# Shaping a minibinder against an HPt domain

How can a binder cover hydrophobic side chains without stranding the charges beside them? That is the problem at this largely helical site on an HPt domain-containing protein from Nitrososphaerota. All structures and outcomes here are computed, not measured.

Target: MSEEFLRVAKKEVSDDISAIGNLLKTCSTDSDVQKTASEIEKHIHKIKGLAPMMGQVEIGEVAALLDTLLKLVVSGRKIDGIYETLCSSFDTMDKKINGLDSDMLSLRSQILQVHKSVLQ

Starting 90-residue minibinder: VNIDDIKISKKKRKEVFKEIKRFLKERKGLVDKEAFEESMSALKEFYKELEKVAGGKPLTVKEMKKVAKKIEKMSFGSFITKLFIKEAIN

Predicted structure:
């Protein structure tokens, strides 16, 4: 069970991260994110749930912050800097899940600082 | 041997259901509440549909994958159905 669980969970999380990257390729501004946010949020929601189960606590914590932001964007809220936050988050999570050097703690701190008026 | 033609007994399907249910419950405190509830719902719905189709008989992996497509629309359906089928083959 545990080995199969981890293998399936890692594949799902990796696929969700890749899907976010592909969706972000269709965006270049915060406004573009507005139109794509619902689809991005579906992938973030899965990452938020699955990453902690496979021991990726840091990915899970970032995904939780992004899910909060994306739910607000889906509801119609305009969040300055959301495009750059999503791009930075994708790049860092993609490195992390592939075992490359990444700074998930710095990313988390940046998200909290940039979006403090919304996340507090 | 074609993996899709492997038959999975009622007993094995029940064992896998209980094992995944236990595994999710053991991690309830470690996961988001929504993720736990949605995963448990997907598991229960998948098992319910499998037993409805099976009528007590073995199901092939192919038949289980067909049922899985109905469940994949749920938030964690893809994860749960893939895990279930992978464990059932083991």
């Amino acid at each position: 069970m545990s080995e199969e669980f981890l293998r399936v969970a890692k594949k799902e999380v990796s696929d969700d991260i890749s899907a976010i990257g592909n969706l972000l390729k269709t965006c270049s501004t915060d406004s573009d994110v507005q139109k794509t946010a619902s689809e991005i949020e579906k992938h973030i929601h899965k990452i938020k749930g699955l990453a902690p189960m496979m021991g990726q606590v840091e990915i899970g914590e970032v995904a939780a912050l992004l899910d909060t932001l994306l739910k607000l964007v889906v509801s119609g809220r305009k969040i300055d800097g959301i495009y750059e936050t999503l791009c930075s988050s994708f790049d860092t999570m993609d490195k992390k899940i592939n075992g490359l050097d990444s700074d998930m703690l710095s990313l988390r701190s940046q998200i909290l600082q940039v979006h403090k008026s919304v996340l507090q | 041997v074609n993996i899709d033609d492997i038959k999975i007994s009622k007993k094995k399907r029940k064992e896998v259901f209980k094992e995944i249910k236990r595994f999710l419950k053991e991690r309830k405190g470690l996961v988001d509440k929504e993720a736990f509830e949605e995963s448990m719902s997907a598991l229960k719905e998948f098992y319910k549909e499998l037993e409805k189709v099976a009528g007590g008989k073995p199901l092939t992996v192919k038949e289980m994958k067909k049922v899985a497509k109905k469940i994949e629309k749920m938030s964690f359906g893809s994860f749960i159905t893939k895990l279930f089928i992978k464990e059932a083959i083991n």

Every substitution is in the binder, and each design is compared with the baseline, the best design so far.

## Phe79Leu

Would you expect Phe79Leu to destabilise the binder–target complex? Yes, the complex is likely much less stable.

In binder helix 4, Phe79 nestles among target Phe5, Val8, Ala9, Glu12 and Leu50. Leucine probably fills this space too poorly, although the variant cannot be placed reliably enough to inspect its contacts.

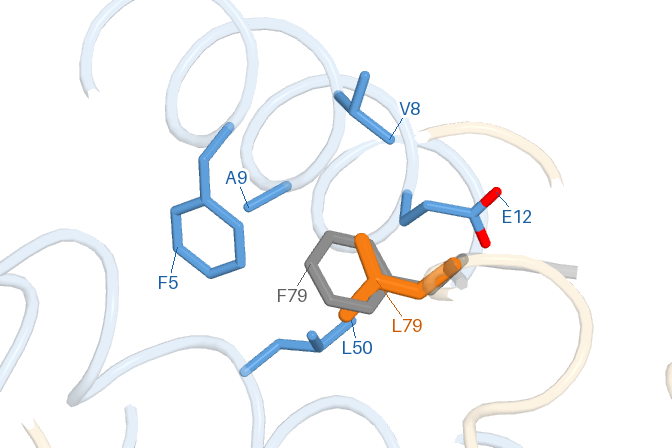
Phe79Leu with target Phe5, Val8, Ala9, Glu12 and Leu50, showing the old side chain in gray, the new in orange and target residues in blue. Dashes in these pictures mark polar contacts in a single prediction; the description keeps to bonds found in a majority of the models.

## Ser39Leu

Is the Ser39Leu variant worth pursuing for binding? Yes, it is predicted to bind better and becomes the baseline.

Serine in binder helix 2 only grazes target Met53, whereas leucine rests against it. Burying this hydrophobic surface plausibly outweighs the loss of binder Ser78's hydrogen bond to target Glu12.

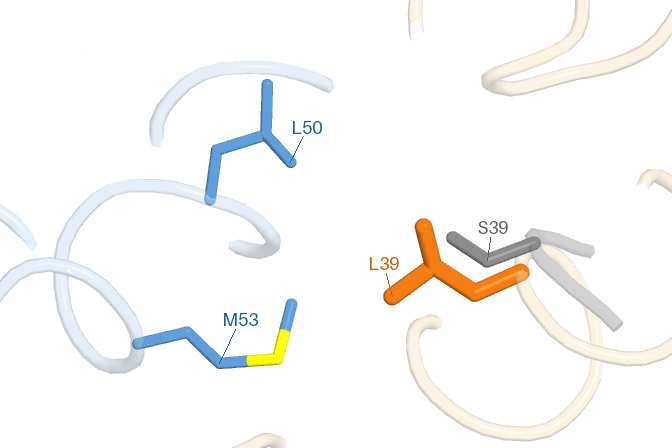
Ser39Leu with target Leu50 and Met53.

## Phe76Leu

Verdict on Phe76Leu? Detrimental, the prediction says, so phenylalanine stays.

From a binder loop, Phe76 covers target Lys46, Gly49 and Leu50. Leucine misses Gly49, whose exposed backbone may suit a flat ring better. Binder Ala35 picks up that glycine and Ser78 regains its hydrogen bond, apparently without compensating.

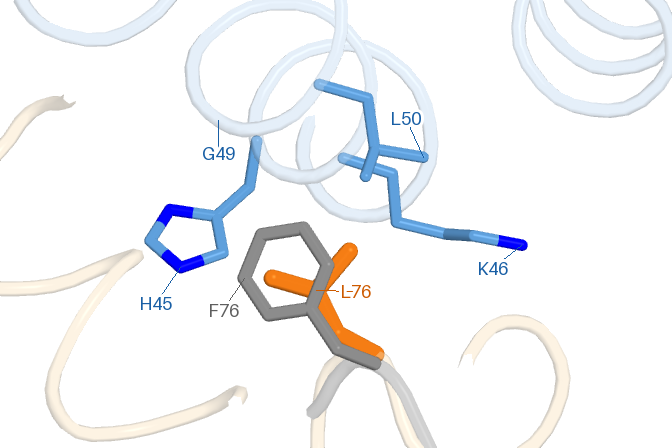
Phe76Leu with target His45, Lys46, Gly49 and Leu50.

## Phe23Gln

Would you expect Phe23Gln to destabilise the complex? No, it is likely stabilised by a large margin, and this design becomes the baseline.

In binder helix 1, glutamine keeps the ring's contacts with target Ser2 and Phe5 but leaves Met1. Binder Arg27 now reaches target Phe5, and binder Ser78 bonds to target Glu12 again, though other packing against target Met1 and Lys48 disappears. A slimmer, polar side chain may fit the target's N-terminus more comfortably.

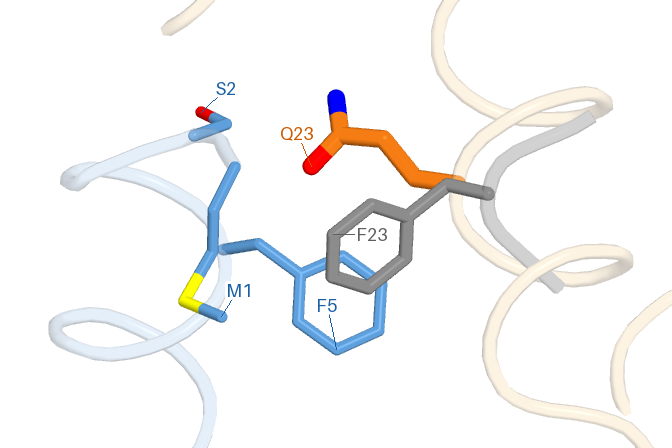
Phe23Gln with target Met1, Ser2 and Phe5.

## Ala35Asp + Glu87Val

Is Ala35Asp + Glu87Val worth pursuing? Yes, modelled binding improves, and both substitutions join the baseline.

In binder helix 2, alanine hardly reaches target Gly49, while aspartate sits against it and forms a salt bridge with target Lys48. In helix 4, valine contacts target Met1, replacing glutamate's hydrogen bond to target Ser2 and contact with Glu4. Binder Gln23 and Asn90 gain hydrogen bonds to the target's Met1 backbone and Glu4, respectively. Both substitutions plausibly improve charge matching, but neither can be credited alone.

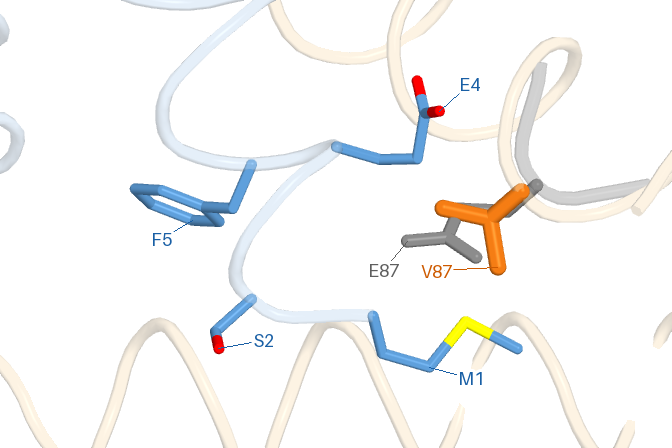
Glu87Val with target Met1, Ser2, Glu4 and Phe5.

## Leu39Met

Verdict on Leu39Met? Neutral in the prediction, so leucine stays.

Methionine keeps the contact with target Met53 and adds Gly49, while binder Phe76 gains target His45. Either hydrophobic side chain seems sufficient here.

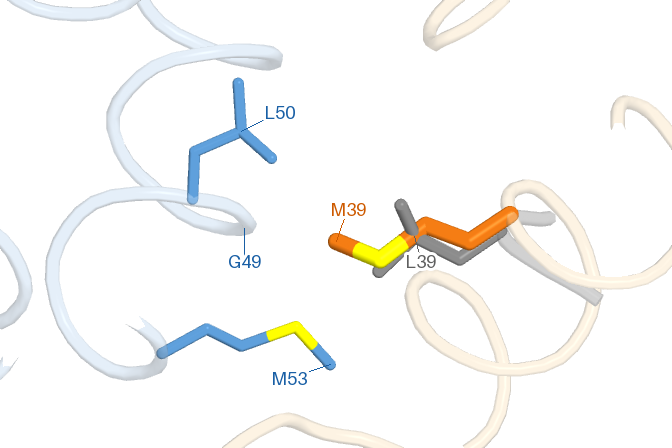
Leu39Met with target Gly49, Leu50 and Met53.

## Phe79Trp

Would you expect Phe79Trp to destabilise the complex? Yes, it is likely destabilised, and the baseline stands.

Tryptophan retains all of phenylalanine's partners, adding target Met53 and a hydrogen bond to the target's Val8 backbone. Elsewhere, contacts rearrange: some form, but binder Leu83 and Asn90 release target Glu4, and binder Gln23 shifts its hydrogen bond from target Met1 to Ser2. The larger ring may disturb the surrounding fit.

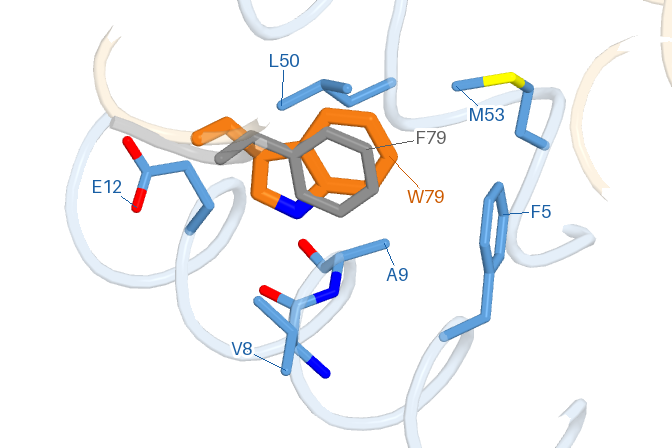
Phe79Trp with target Phe5, Val8, Ala9, Glu12, Leu50 and Met53.

## Pro58Asp + Lys86Glu

Is Pro58Asp + Lys86Glu worth pursuing? Not for binding, which is predicted to be about unchanged, so neither is kept.

Binder loop position 58 has no lasting target contact either way. In helix 4, glutamate keeps lysine's contact with target Val8, touches Glu4 and forms a salt bridge with Arg7. Repulsion from Glu4 may offset that attraction.

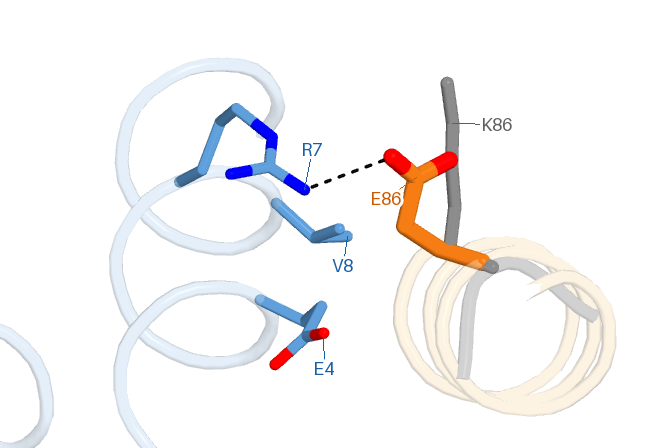
Lys86Glu with target Glu4, Arg7 and Val8.

## Arg27Lys

Verdict on Arg27Lys? Neutral as modelled, so arginine remains.

From binder helix 1, both side chains lie against target Phe5 and Met53. Lysine lacks arginine's hydrogen bond to the Met53 backbone, suggesting that this bond contributes little.

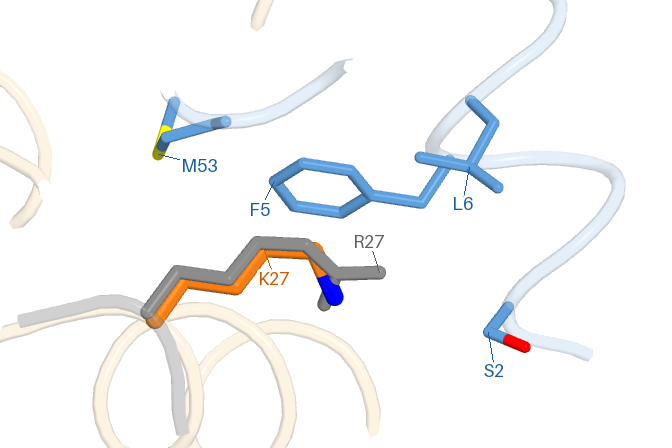
Arg27Lys with target Ser2, Phe5, Leu6 and Met53.

## Phe36Val

Would you expect Phe36Val to destabilise the complex? No, stability likely stays about the same, and the baseline is retained.

Either residue in binder helix 2 merely brushes target Met53, so removing the ring probably sacrifices little interface.

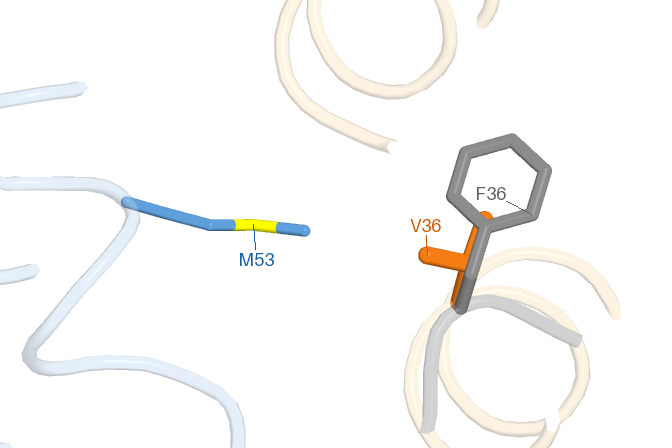
Phe36Val with target Met53.

## Val31Ala + Asp32Glu

Is Val31Ala + Asp32Glu worth pursuing? Not for binding, where little change is expected, so the pair is set aside.

In this binder loop, valine touches target Gly49, Pro52 and Met53, while alanine reaches only Met53. Glutamate preserves aspartate's salt bridge with target Lys48. That pairing, and closer contact between binder Phe36 and target Met53, may cushion the loss.

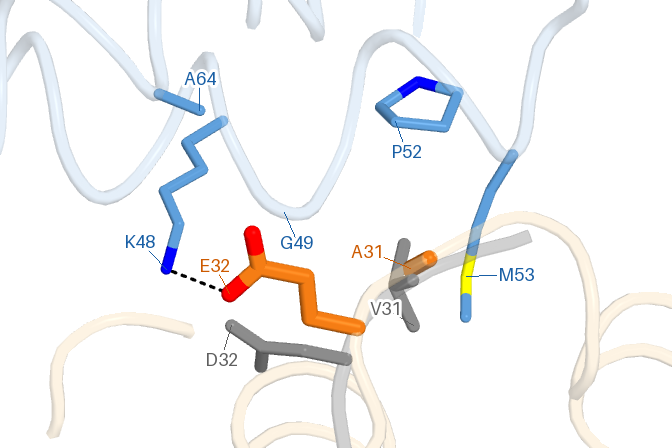
Val31Ala + Asp32Glu with target Lys48, Gly49, Pro52, Met53 and Ala64.

## Glu19Arg + Arg27His

Verdict on Glu19Arg + Arg27His? The computed effect is neutral, and neither carries forward.

Binder position 19, in helix 1, loses its contact with target Met1. Histidine at 27 takes up Met1 while abandoning target Phe5 and Met53. These changes may balance, or each may matter little.

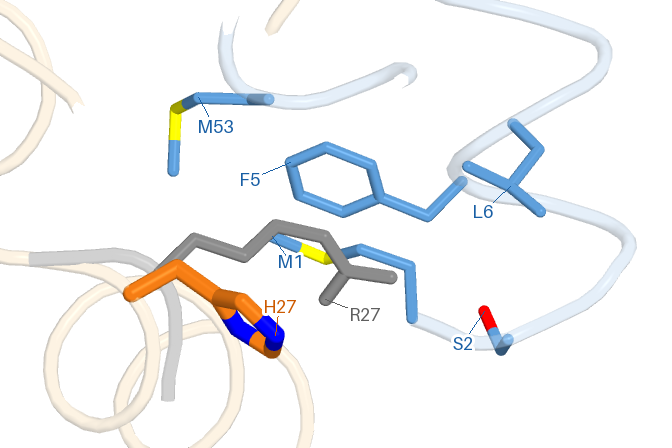
Arg27His with target Met1, Ser2, Phe5, Leu6 and Met53.

## Lys86Phe

Would you expect Lys86Phe to destabilise the complex? No, stability is likely similar, and lysine stays.

The ring keeps target Val8 and adds Glu4 and Arg7, while binder Asn90 loses its hydrogen bond to Glu4. This charged edge probably offers an aromatic group little hydrophobic burial.

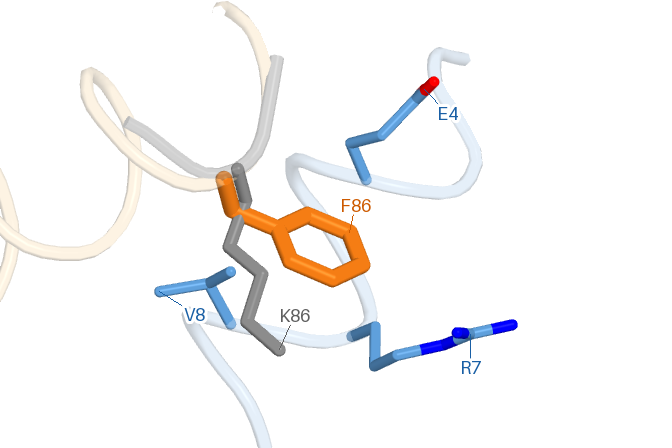
Lys86Phe with target Glu4, Arg7 and Val8.

## Arg27Ser

Is Arg27Ser worth pursuing? Not for binding, which is essentially unchanged in the prediction, so the baseline holds.

Serine still touches target Met53 but loses the bond to its backbone and the contact with target Phe5. Binder Gln23 switches its hydrogen bonding from target Met1 to Ser2. Position 27 appears to need neither length nor charge.

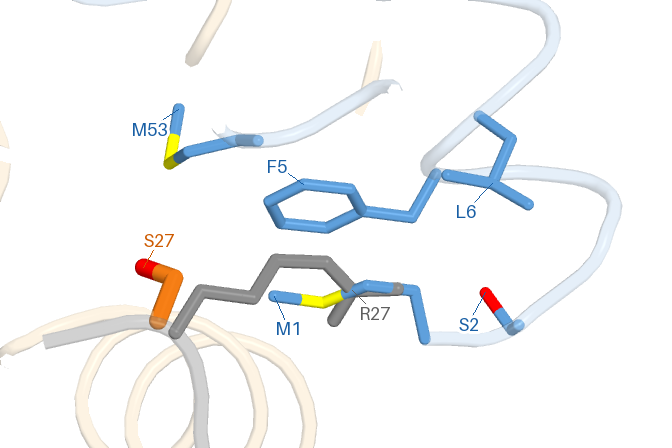
Arg27Ser with target Met1, Ser2, Phe5, Leu6 and Met53.

## Phe36Arg + Phe79Asp

Verdict on Phe36Arg + Phe79Asp? Strongly detrimental as modelled, so both are dropped.

The binder shifts on the target. Arginine loses position 36's faint contact with target Met53, and aspartate trades all of Phe79's partners for target Lys46. Putting a charge against a hydrophobic patch is the likelier cause, given position 79's sensitivity, but this design does not separate the substitutions.

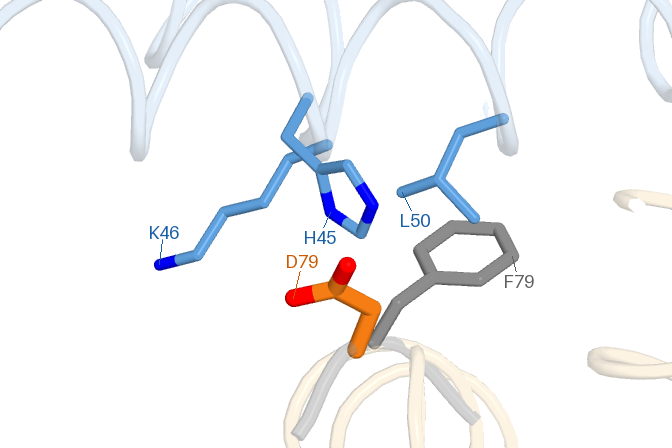
Phe79Asp with target His45, Lys46 and Leu50, with the old binder overlaid on the new pose.

## Ser78Arg

Would you expect Ser78Arg to destabilise the complex? No, stability likely changes little, and serine remains.

Serine in binder helix 4 hydrogen-bonds to target Glu12, whereas arginine only skims target Glu12 and Asp15. The bond seems dispensable, and nearby opposite charges do not guarantee a salt bridge.

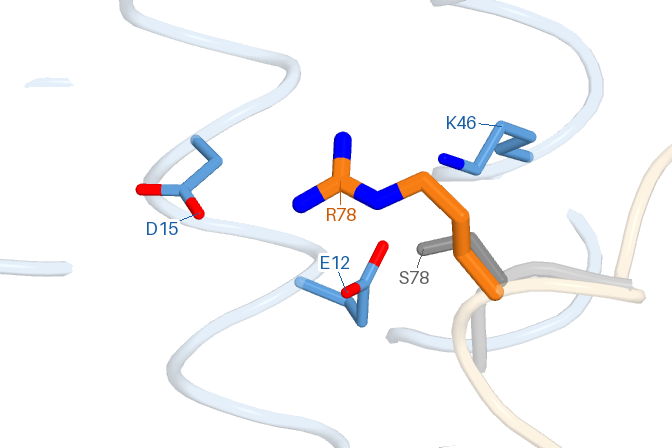
Ser78Arg with target Glu12, Asp15 and Lys46.

## Phe23Gln + Ala35Asp + Ser39Leu + Glu87Val

The best design overall carries these four substitutions and is predicted to bind far better than the start, with a confidently modelled interface.

Final sequence: VNIDDIKISKKKRKEVFKEIKRQLKERKGLVDKEDFEELMSALKEFYKELEKVAGGKPLTVKEMKKVAKKIEKMSFGSFITKLFIKVAIN

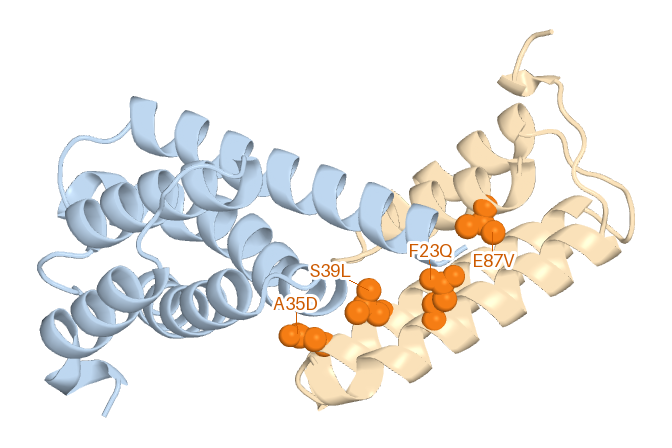
The final complex, with the target in pale blue, the binder in pale orange and side chains that differ from the start as orange spheres.

## What this target wants

The predictions favor a closely fitted hydrophobic centre. Binder Phe79 covers the patch around target Phe5, Val8 and Leu50, binder Phe76 lies across target Gly49, and leucine or methionine at binder position 39 meets target Met53.

Around that centre, they favor glutamine at binder position 23 by the target's N-terminus, and the combination of binder Asp35 facing target Lys48 with binder Val87 against target Met1. Binder positions 27, 36, 78 and 86 tolerate some variation without predicted gain.

They argue against leucine at binder position 76, phenylalanine at 23, and a smaller, larger or probably charged replacement at 79. A good fit appears to matter more than extra contacts.